# Designing a nanobody against LURP-one-related 7

The target is Protein LURP-one-related 7 from Arabidopsis thaliana.

Target sequence: MADSETPYHPDPEDLRRIPVDLFASKKLPGLSSGDLGFADSSEHLVFILRKSSSSLKSLLDSSGVPLFSISRLHNGVWELHKGDVEKRKDLVLTVKRTSKRFSKTESEVSFAGESSENLVIKGVPFQKSCTIYSQDSIVAQTSLMYKLRQIYVGRSKFRLTIFPGSIDHSLVVAMVAIFLQG

Starting nanobody: ELQLVESGGGLVQAGGSLTVSCAASGFTFDDYAMGWSRQAPGKERELVAGITSGGSTYYADTVKGRFTISRDNAKNTLYLQMNSLKPEDTAMYYCAADQFYDSSGWEYFDYWGQGTQVTVSG

In silico complex, binder last:
């Protein structure tokens, strides 16, 4: 556990251990122009991703309070820090691309502090495809909202499924945002 | 205002090579995912290649290994190097930009250029 305060705490009861879906969209109630929202199945905003500059993004809660800043270094490594882009605090994790073959990409997530467990992200960023692994277990996975005339009905760009576990949902969203950009 | 202007199209013999480019202006180029689509007469528009702001690429199976997408963020320019061209590659090629996770897929990019014609003979 990289942080002492998380919005998600798994419940030991099986009914409370089901996967959580978030739906990414730029067109949601209460979302400002230019932002990407992550909403629950009822279209209530949970997280907001906002561009601050060409190399900086902010992850915000549903009220617009900054949770993390996302920045890309010159060497292609991404950093996640607590706090606003203007007042960045502790480094939380880094993401580095470790493999690229045609469209398939692999990246490694390294947590700062006492955590030594790295995560692996695999997918096709351009296609909004990514799966986050903790060793043999899937932490989270995106699903592209398939578009055909008969079956595509929403404005959601992709669905993010977060499986039960100890990793904070805001960290999962940040990792996905980083991977799909780079 | 965001503008995308393609160039470099033309007539080329089968087996030949051609590079098309797309000059972008009016936006922070580094933040956009970019792509090339093509449309042949009587066919639906097809996403050929894509590249994220971080440089991850995508290729349609029909062009994989023959086409290379690249971007020069310093020059706000997107490129498509096309090698081993075939008559079925004949199409109007369109540059497209996808602002920050905006589209559910490649076919609904927010911004498009006017296209440049590539004709492969023979």
């Amino acid at each position: 556990m990289a942080d002492s305060e998380t919005p998600y705490h798994p419940d030991p009861e099986d009914l409370r251990r089901i996967p959580v879906d978030l739906f990414a969209s730029k067109k949601l109630p209460g979302l400002s122009s230019g932002d990407l929202g992550f909403a629950d199945s009822s279209e209530h905003l949970v997280f907001i991703l906002r561009k601050s500059s060409s190399s900086l993004k902010s992850l915000l809660d549903s009220s617009g309070v900054p949770l993390f800043s996302i920045s890309r270094l010159h060497n292609g490594v991404w950093e996640l820090h607590k706090g606003d882009v203007e007042k960045r605090k502790d480094l939380v994790l880094t993401v580095k691309r470790t493999s690229k073959r045609f469209s398939k990409t692999e990246s490694e997530v390294s947590f700062a502090g006492e955590s030594s467990e790295n995560l692996v992200i695999k997918g096709v960023p351009f296609q909004k495809s990514c799966t986050i692994y903790s060793q043999d277990s899937i932490v989270a996975q995106t699903s592209l909202m398939y578009k055909l005339r008969q079956i595509y009905v929403g404005r959601s760009k992709f669905r993010l499924t977060i499986f039960p576990g100890s990793i904070d949902h805001s960290l999962v969203v940040a990792m996905v945002a980083i991977f799909l950009q780079g | 205002e965001l503008q995308l202007v393609e160039s470099g199209g033309g007539l080329v013999q089968a087996g030949g090579s051609l590079t098309v480019s797309c000059a972008a202006s009016g936006f922070t180029f580094d933040d956009y995912a970019m792509g090339w689509s093509r449309q042949a007469p009587g066919k639906e528009r097809e996403l050929v290649a894509g590249i994220t702001s971080g440089g991850s690429t995508y290729y349609a199976d029909t062009v994989k290994g023959r086409f290379t997408i690249s971007r020069d963020n310093a020059k706000n320019t997107l490129y498509l190097q096309m090698n081993s061209l075939k008559p079925e590659d004949t199409a109007m090629y369109y540059c497209a930009a996808d602002q920050f996770y905006d589209s559910s897929g490649w076919e609904y990019f927010d911004y498009w250029g006017q296209g440049t014609q590539v004709t492969v003979s023979g």

All structures here are computed, so every effect on binding is a prediction rather than a measurement.

## Design 1

What happens when the starting nanobody takes A33T in CDR1 with F100Y and Y101F in CDR3?

Result: The design ranks worse. Neither version has a reliably modeled placement on the target, so contacts cannot tell us why. The starting nanobody remains the parent sequence.

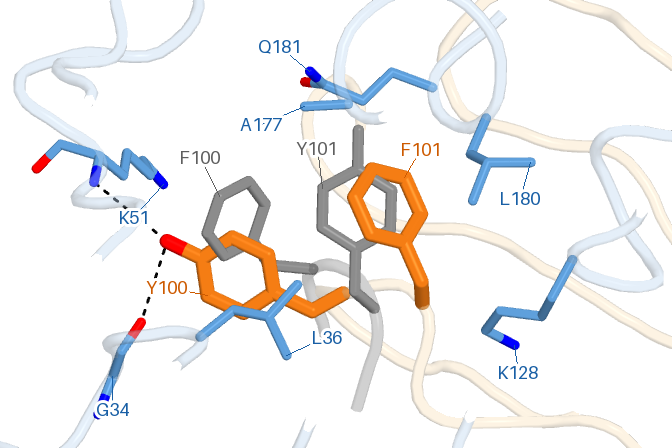
Y101F and F100Y near target Gly34, Leu36 and Lys128, with old side chains gray, new ones orange and target residues blue. Each close-up shows one of several predicted models, with close polar atoms joined by dashes; the text counts only contacts that most of the models share.

## Design 2

What about F100Y, Y101W and W106Y, all in CDR3?

Result: Predicted binding is stronger, and this becomes the parent sequence. A defined interface appears, in which binder Tyr100 hydrogen-bonds to the target backbone at Gly34 and Lys51. Binder Trp101 lies against a largely nonpolar target patch including Leu36, Leu49, Phe158, Ala177 and Leu180, a plausible home for an aromatic ring. Binder Tyr106 makes no lasting contact, although no substitution is tested alone.

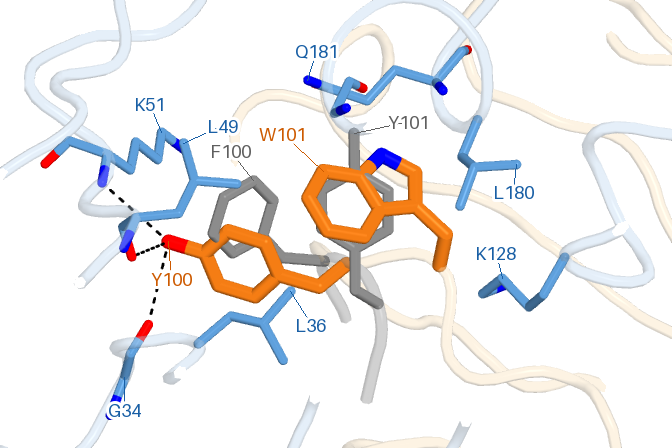
Y101W and F100Y among target Gly34, Leu36, Leu49, Lys51 and Leu180.

## Design 3

How does a negative charge in CDR3, S103E, fare?

Result: It comes out behind in the prediction and is dropped. Binder Ser103 only grazes target Lys128. Glutamate might seem a natural partner for that lysine, yet the nanobody's placement becomes uncertain, leaving the cause open.

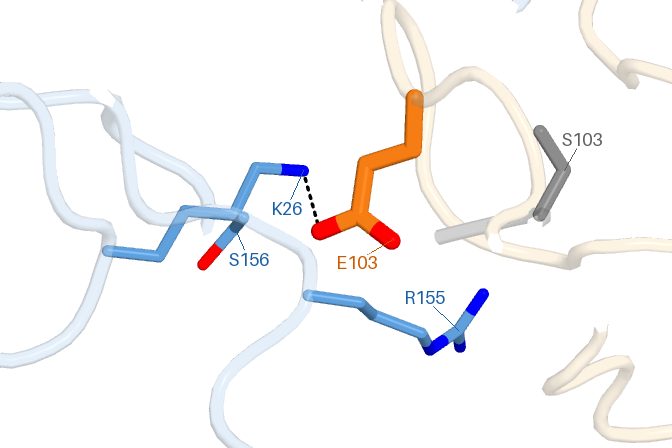
S103E near target Lys26, Arg155 and Ser156, with the old binder overlaid on the new pose.

## Design 4

Suppose we combine S53E in CDR2 with Y100W in CDR3?

Result: The pair is expected to enhance affinity greatly, and both are kept. Binder Trp100 retains the hydrogen bond to target Gly34 and extends its packing to target Leu36, Leu49, Arg50, Lys51 and Lys57. The larger ring probably covers the leucines and the long basic side chains more fully. Binder Glu53, like the serine, bonds to the backbone of target Gln181, and its own backbone adds a bond to target Arg72. Either substitution could drive the gain.

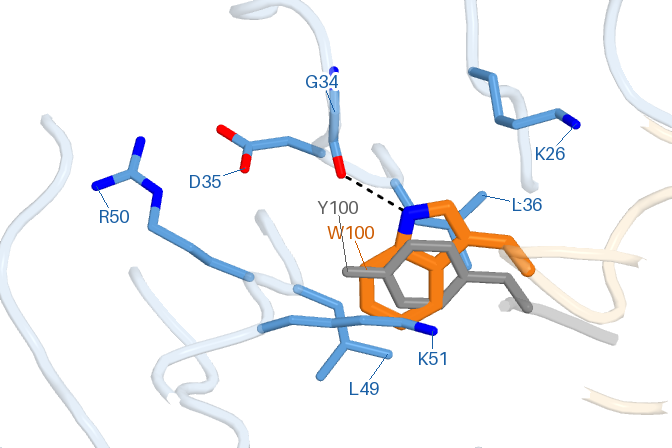
Y100W beside target Gly34, Leu36, Leu49, Arg50 and Lys51.

## Design 5

What follows from the reversal E53S together with W101Y?

Result: Predicted binding is far weaker, so the parent sequence stays. Binder Glu53 bonds to target Arg72 and Gln181 and binder Trp101 covers the nonpolar patch, but without them no dependable arrangement emerges. A tyrosine hydroxyl may suit that patch poorly, though the two effects cannot be separated.

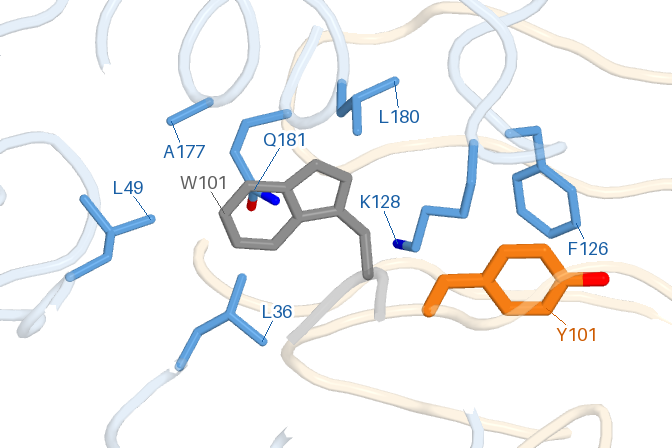
W101Y with target Leu36, Leu49, Lys128 and Leu180.

## Design 6

And if W101F is paired with G35A in CDR1?

Result: This design ranks better and becomes the parent sequence. Binder Phe101 loses a backbone hydrogen bond to target Lys128, but keeps the tryptophan's packing partners and adds target Phe38 and Phe158. A wholly nonpolar ring may fit well here. Binder Ala35 brushes target Phe126, whereas glycine had no regular contact. Elsewhere, binder Leu47 meets that same phenylalanine and binder Glu53 gains salt bridges to target Lys57 and Arg72, while binder Asp31 loses its bridge to that lysine.

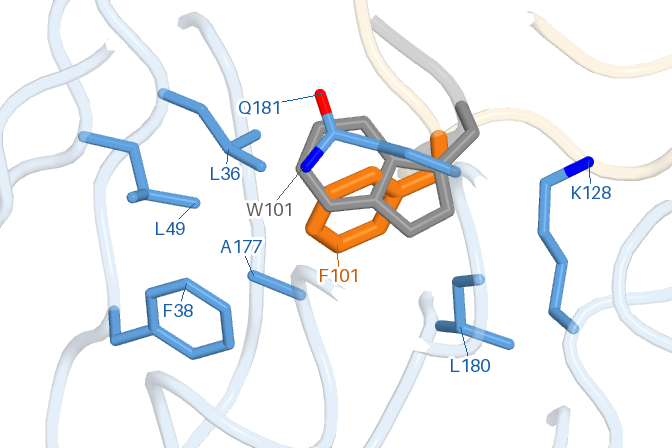
W101F among target Leu36, Phe38, Leu49 and Leu180.

## Design 7

What do you expect from one substitution in each CDR: Y32Q, G50F and S104Y?

Result: The design falls far behind in the prediction and is discarded. In the parent sequence, Tyr32 and Gly50 lightly touch target Lys51 and Phe126, respectively, and binder Ser104 hydrogen-bonds to target Ser156. The new complex cannot be modeled with confidence. Crowding by the two added rings is one possible cause.

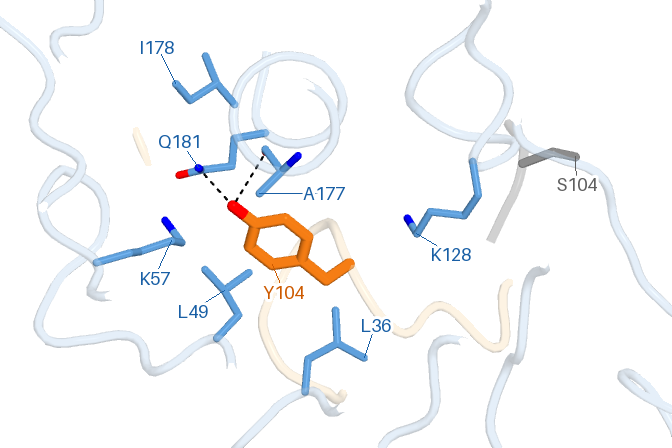
S104Y near target Leu36, Leu49 and Lys128, with the old binder superimposed on the new pose.

## Design 8

How about F27R in CDR1 with D102G, Y106S and E107W in CDR3?

Result: Predicted binding is slightly stronger, and all four carry forward. Binder Asp102 had a salt bridge to target Lys26 and packed around it; glycine instead offers a backbone hydrogen bond to target Lys128. Binder Ser103 gains a backbone bond with target Phe126, perhaps because the loop bends more freely, and binder Asp31 gains a salt bridge to target Lys51. The other three new residues have no persistent target contact.

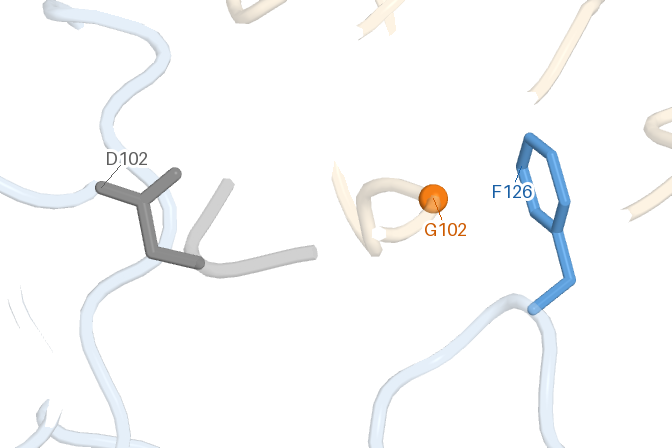
D102G near target Phe126, with the old binder overlaid on the new pose.

## Design 9

What do S106W and W107K do in CDR3?

Result: The ranking is essentially unchanged, and the parent sequence stays. Neither position holds onto the target before or after, which may explain the tolerance.

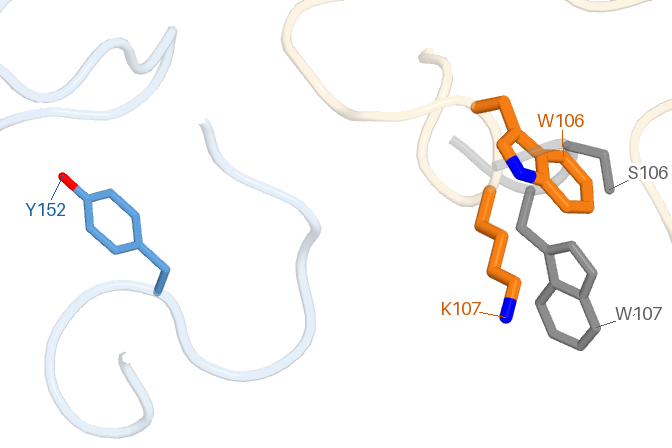
W107K and S106W with target Tyr152.

## Design 10

What if CDR3 takes W100Y and F101G?

Result: These substitutions are expected to reduce affinity and are not kept. Binder Phe101 rests on target Leu36, Phe158, Ala177 and Leu180, whereas glycine merely skims target Lys128. Binder Tyr100 adds hydrogen bonds but gives up packing against target Arg50, Lys51 and Lys57. The new bonds apparently cannot repay the lost packing.

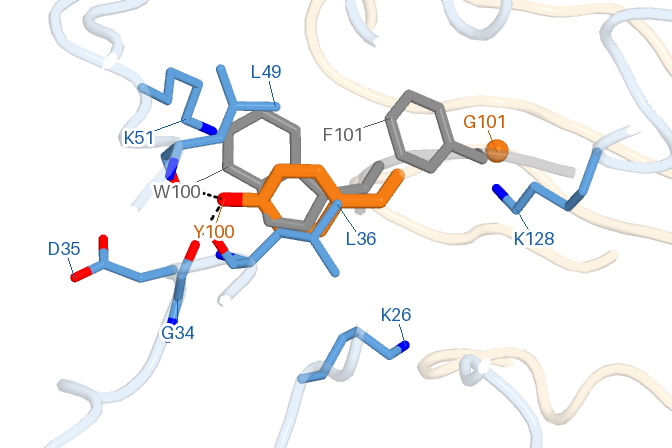
W100Y and F101G near target Gly34, Leu36, Leu49 and Lys128.

## Design 11

Where do S104Y, S106W and W107Q, all in CDR3, leave us?

Result: Predicted binding is about the same, and none is adopted. Binder Ser104 has only faint contact with target Gln127, Lys128 and Leu144, and none of the new residues engages the target steadily. Tyrosine at binder position 104 is therefore tolerable in this setting.

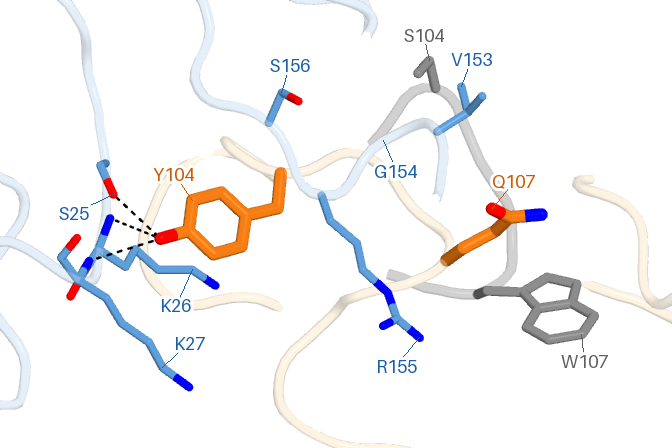
S104Y and W107Q near target Lys26, Gly154 and Arg155, with the old binder superimposed on the new pose.

## Design 12

What does W107Q do alone?

Result: It comes out ahead in the prediction and joins the parent sequence. Neither side chain makes lasting target contact. Nearby, binder Ser104 settles against target Leu144, while binder Gly102 loses its bond to target Lys128. These small shifts do not clearly explain the gain.

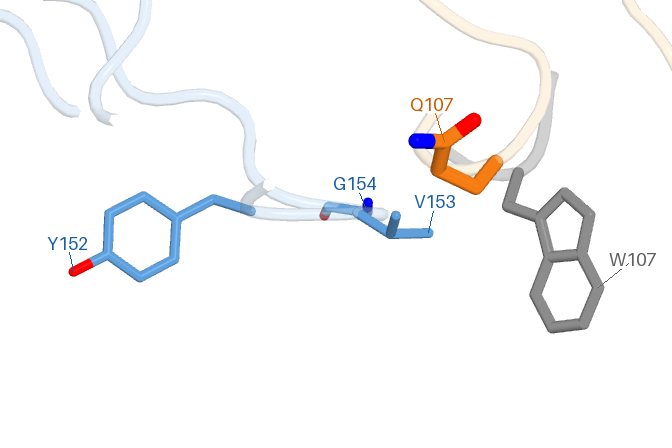
W107Q with target Tyr152, Val153 and Gly154.

## Design 13

How does S103E behave alongside S106W and Q107S in CDR3?

Result: The design ranks worse and is set aside. Binder Glu103 keeps the serine's backbone bond with target Phe126, adding a salt bridge to target Lys128 and hydrogen bonds to target Gln127 and Ser156. However, binder Tyr58 loses its bond to target Gln127, and binder Ser104 loses its packing against target Leu144. Those losses may matter, as may the substitutions at 106 and 107, although both positions stay clear of the target.

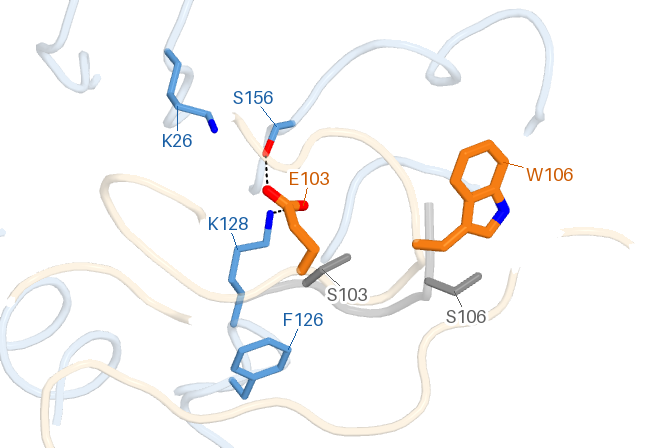
S103E and S106W with target Lys26, Phe126, Lys128 and Ser156.

## Design 14

What is the effect of M34F in CDR1?

Result: The prediction is roughly level, so methionine stays. Both side chains only just reach target Phe126. Binder Asp30 and Asp31 gain contacts with target Ser54, while the salt bridge to target Lys51 and the packing against target Leu144 disappear, possibly an even trade.

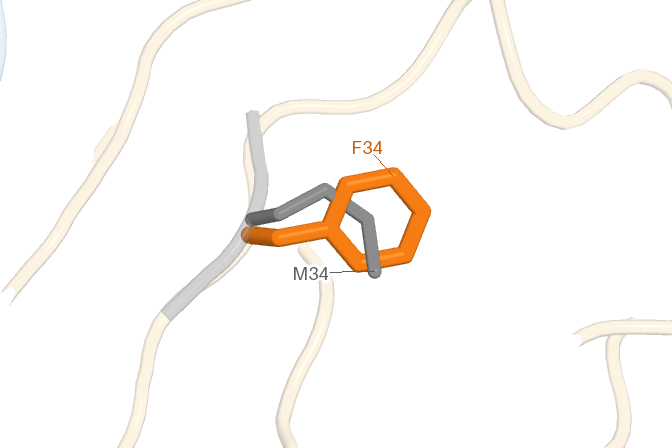
M34F, with no target residue close enough to be drawn.

## Design 15

What comes of W100S, G102L and Y108S in CDR3?

Result: Predicted binding is much weaker, and the parent sequence stands. Binder Ser100 contacts only target Lys26. Binder Phe101 takes up the tryptophan's former partners, target Leu49, Arg50 and Lys51, while binder Leu102 reaches the nonpolar patch. Binder Glu53 loses its links to target Lys57 and Gln181, and binder Ser108 lacks the tyrosine's packing against target Gly154. The rearranged loop seems a poor replacement.

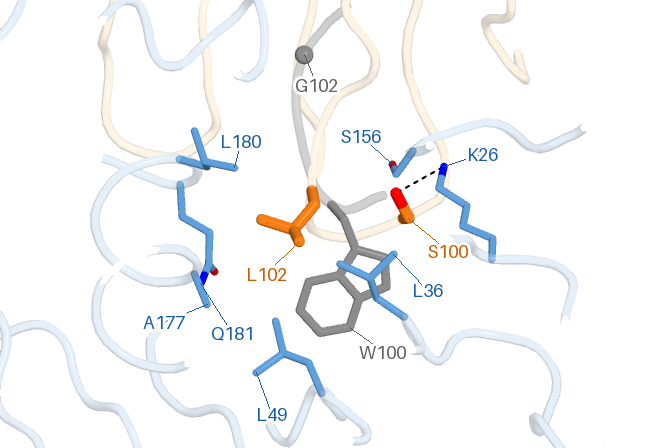
W100S and G102L among target Lys26, Leu36, Leu49 and Leu180.

## What does this target want from a binder?

Design 12 is the best overall and ranks far better than the start, with a confidently predicted interface.

Its sequence: ELQLVESGGGLVQAGGSLTVSCAASGRTFDDYAMAWSRQAPGKERELVAGITEGGSTYYADTVKGRFTISRDNAKNTLYLQMNSLKPEDTAMYYCAADQWFGSSGSQYFDYWGQGTQVTVSG

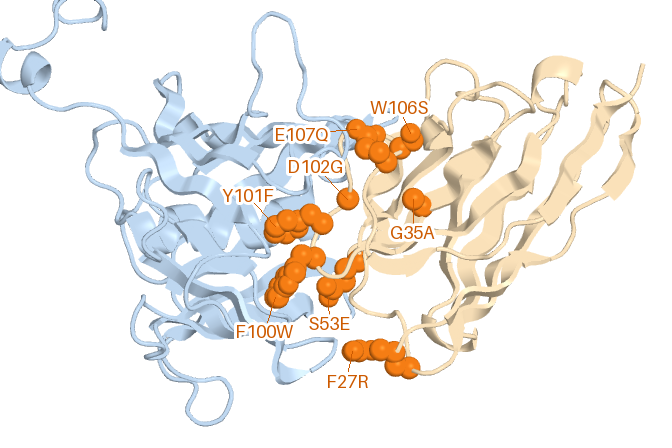
The final complex, with the target pale blue, the binder pale orange and side chains that differ from the start as orange spheres.

The predictions favor two aromatic anchors in CDR3. Binder Trp100 spans target Leu36, Leu49 and neighboring basic residues, while binder Phe101 covers the nonpolar patch around target Phe158, Ala177 and Leu180. Binder Leu47, Tyr58 and Phe109, never varied here, pack around target Phe126.

Acidic side chains complement the target's positive charges: binder Glu53 pairs with target Lys57 and Arg72, binder Asp31 with target Lys51, and binder Asp98 and Asp110 with target Lys26. The favored CDR3 also has small residues at 102 and 103, and glutamine rather than tryptophan at 107.

The predictions argue against shrinking either anchor to serine or glycine, and against glutamate at binder position 103, even where it forms a salt bridge. Most substitutions come in groups, so the evidence for combinations is firmer than that for single residues.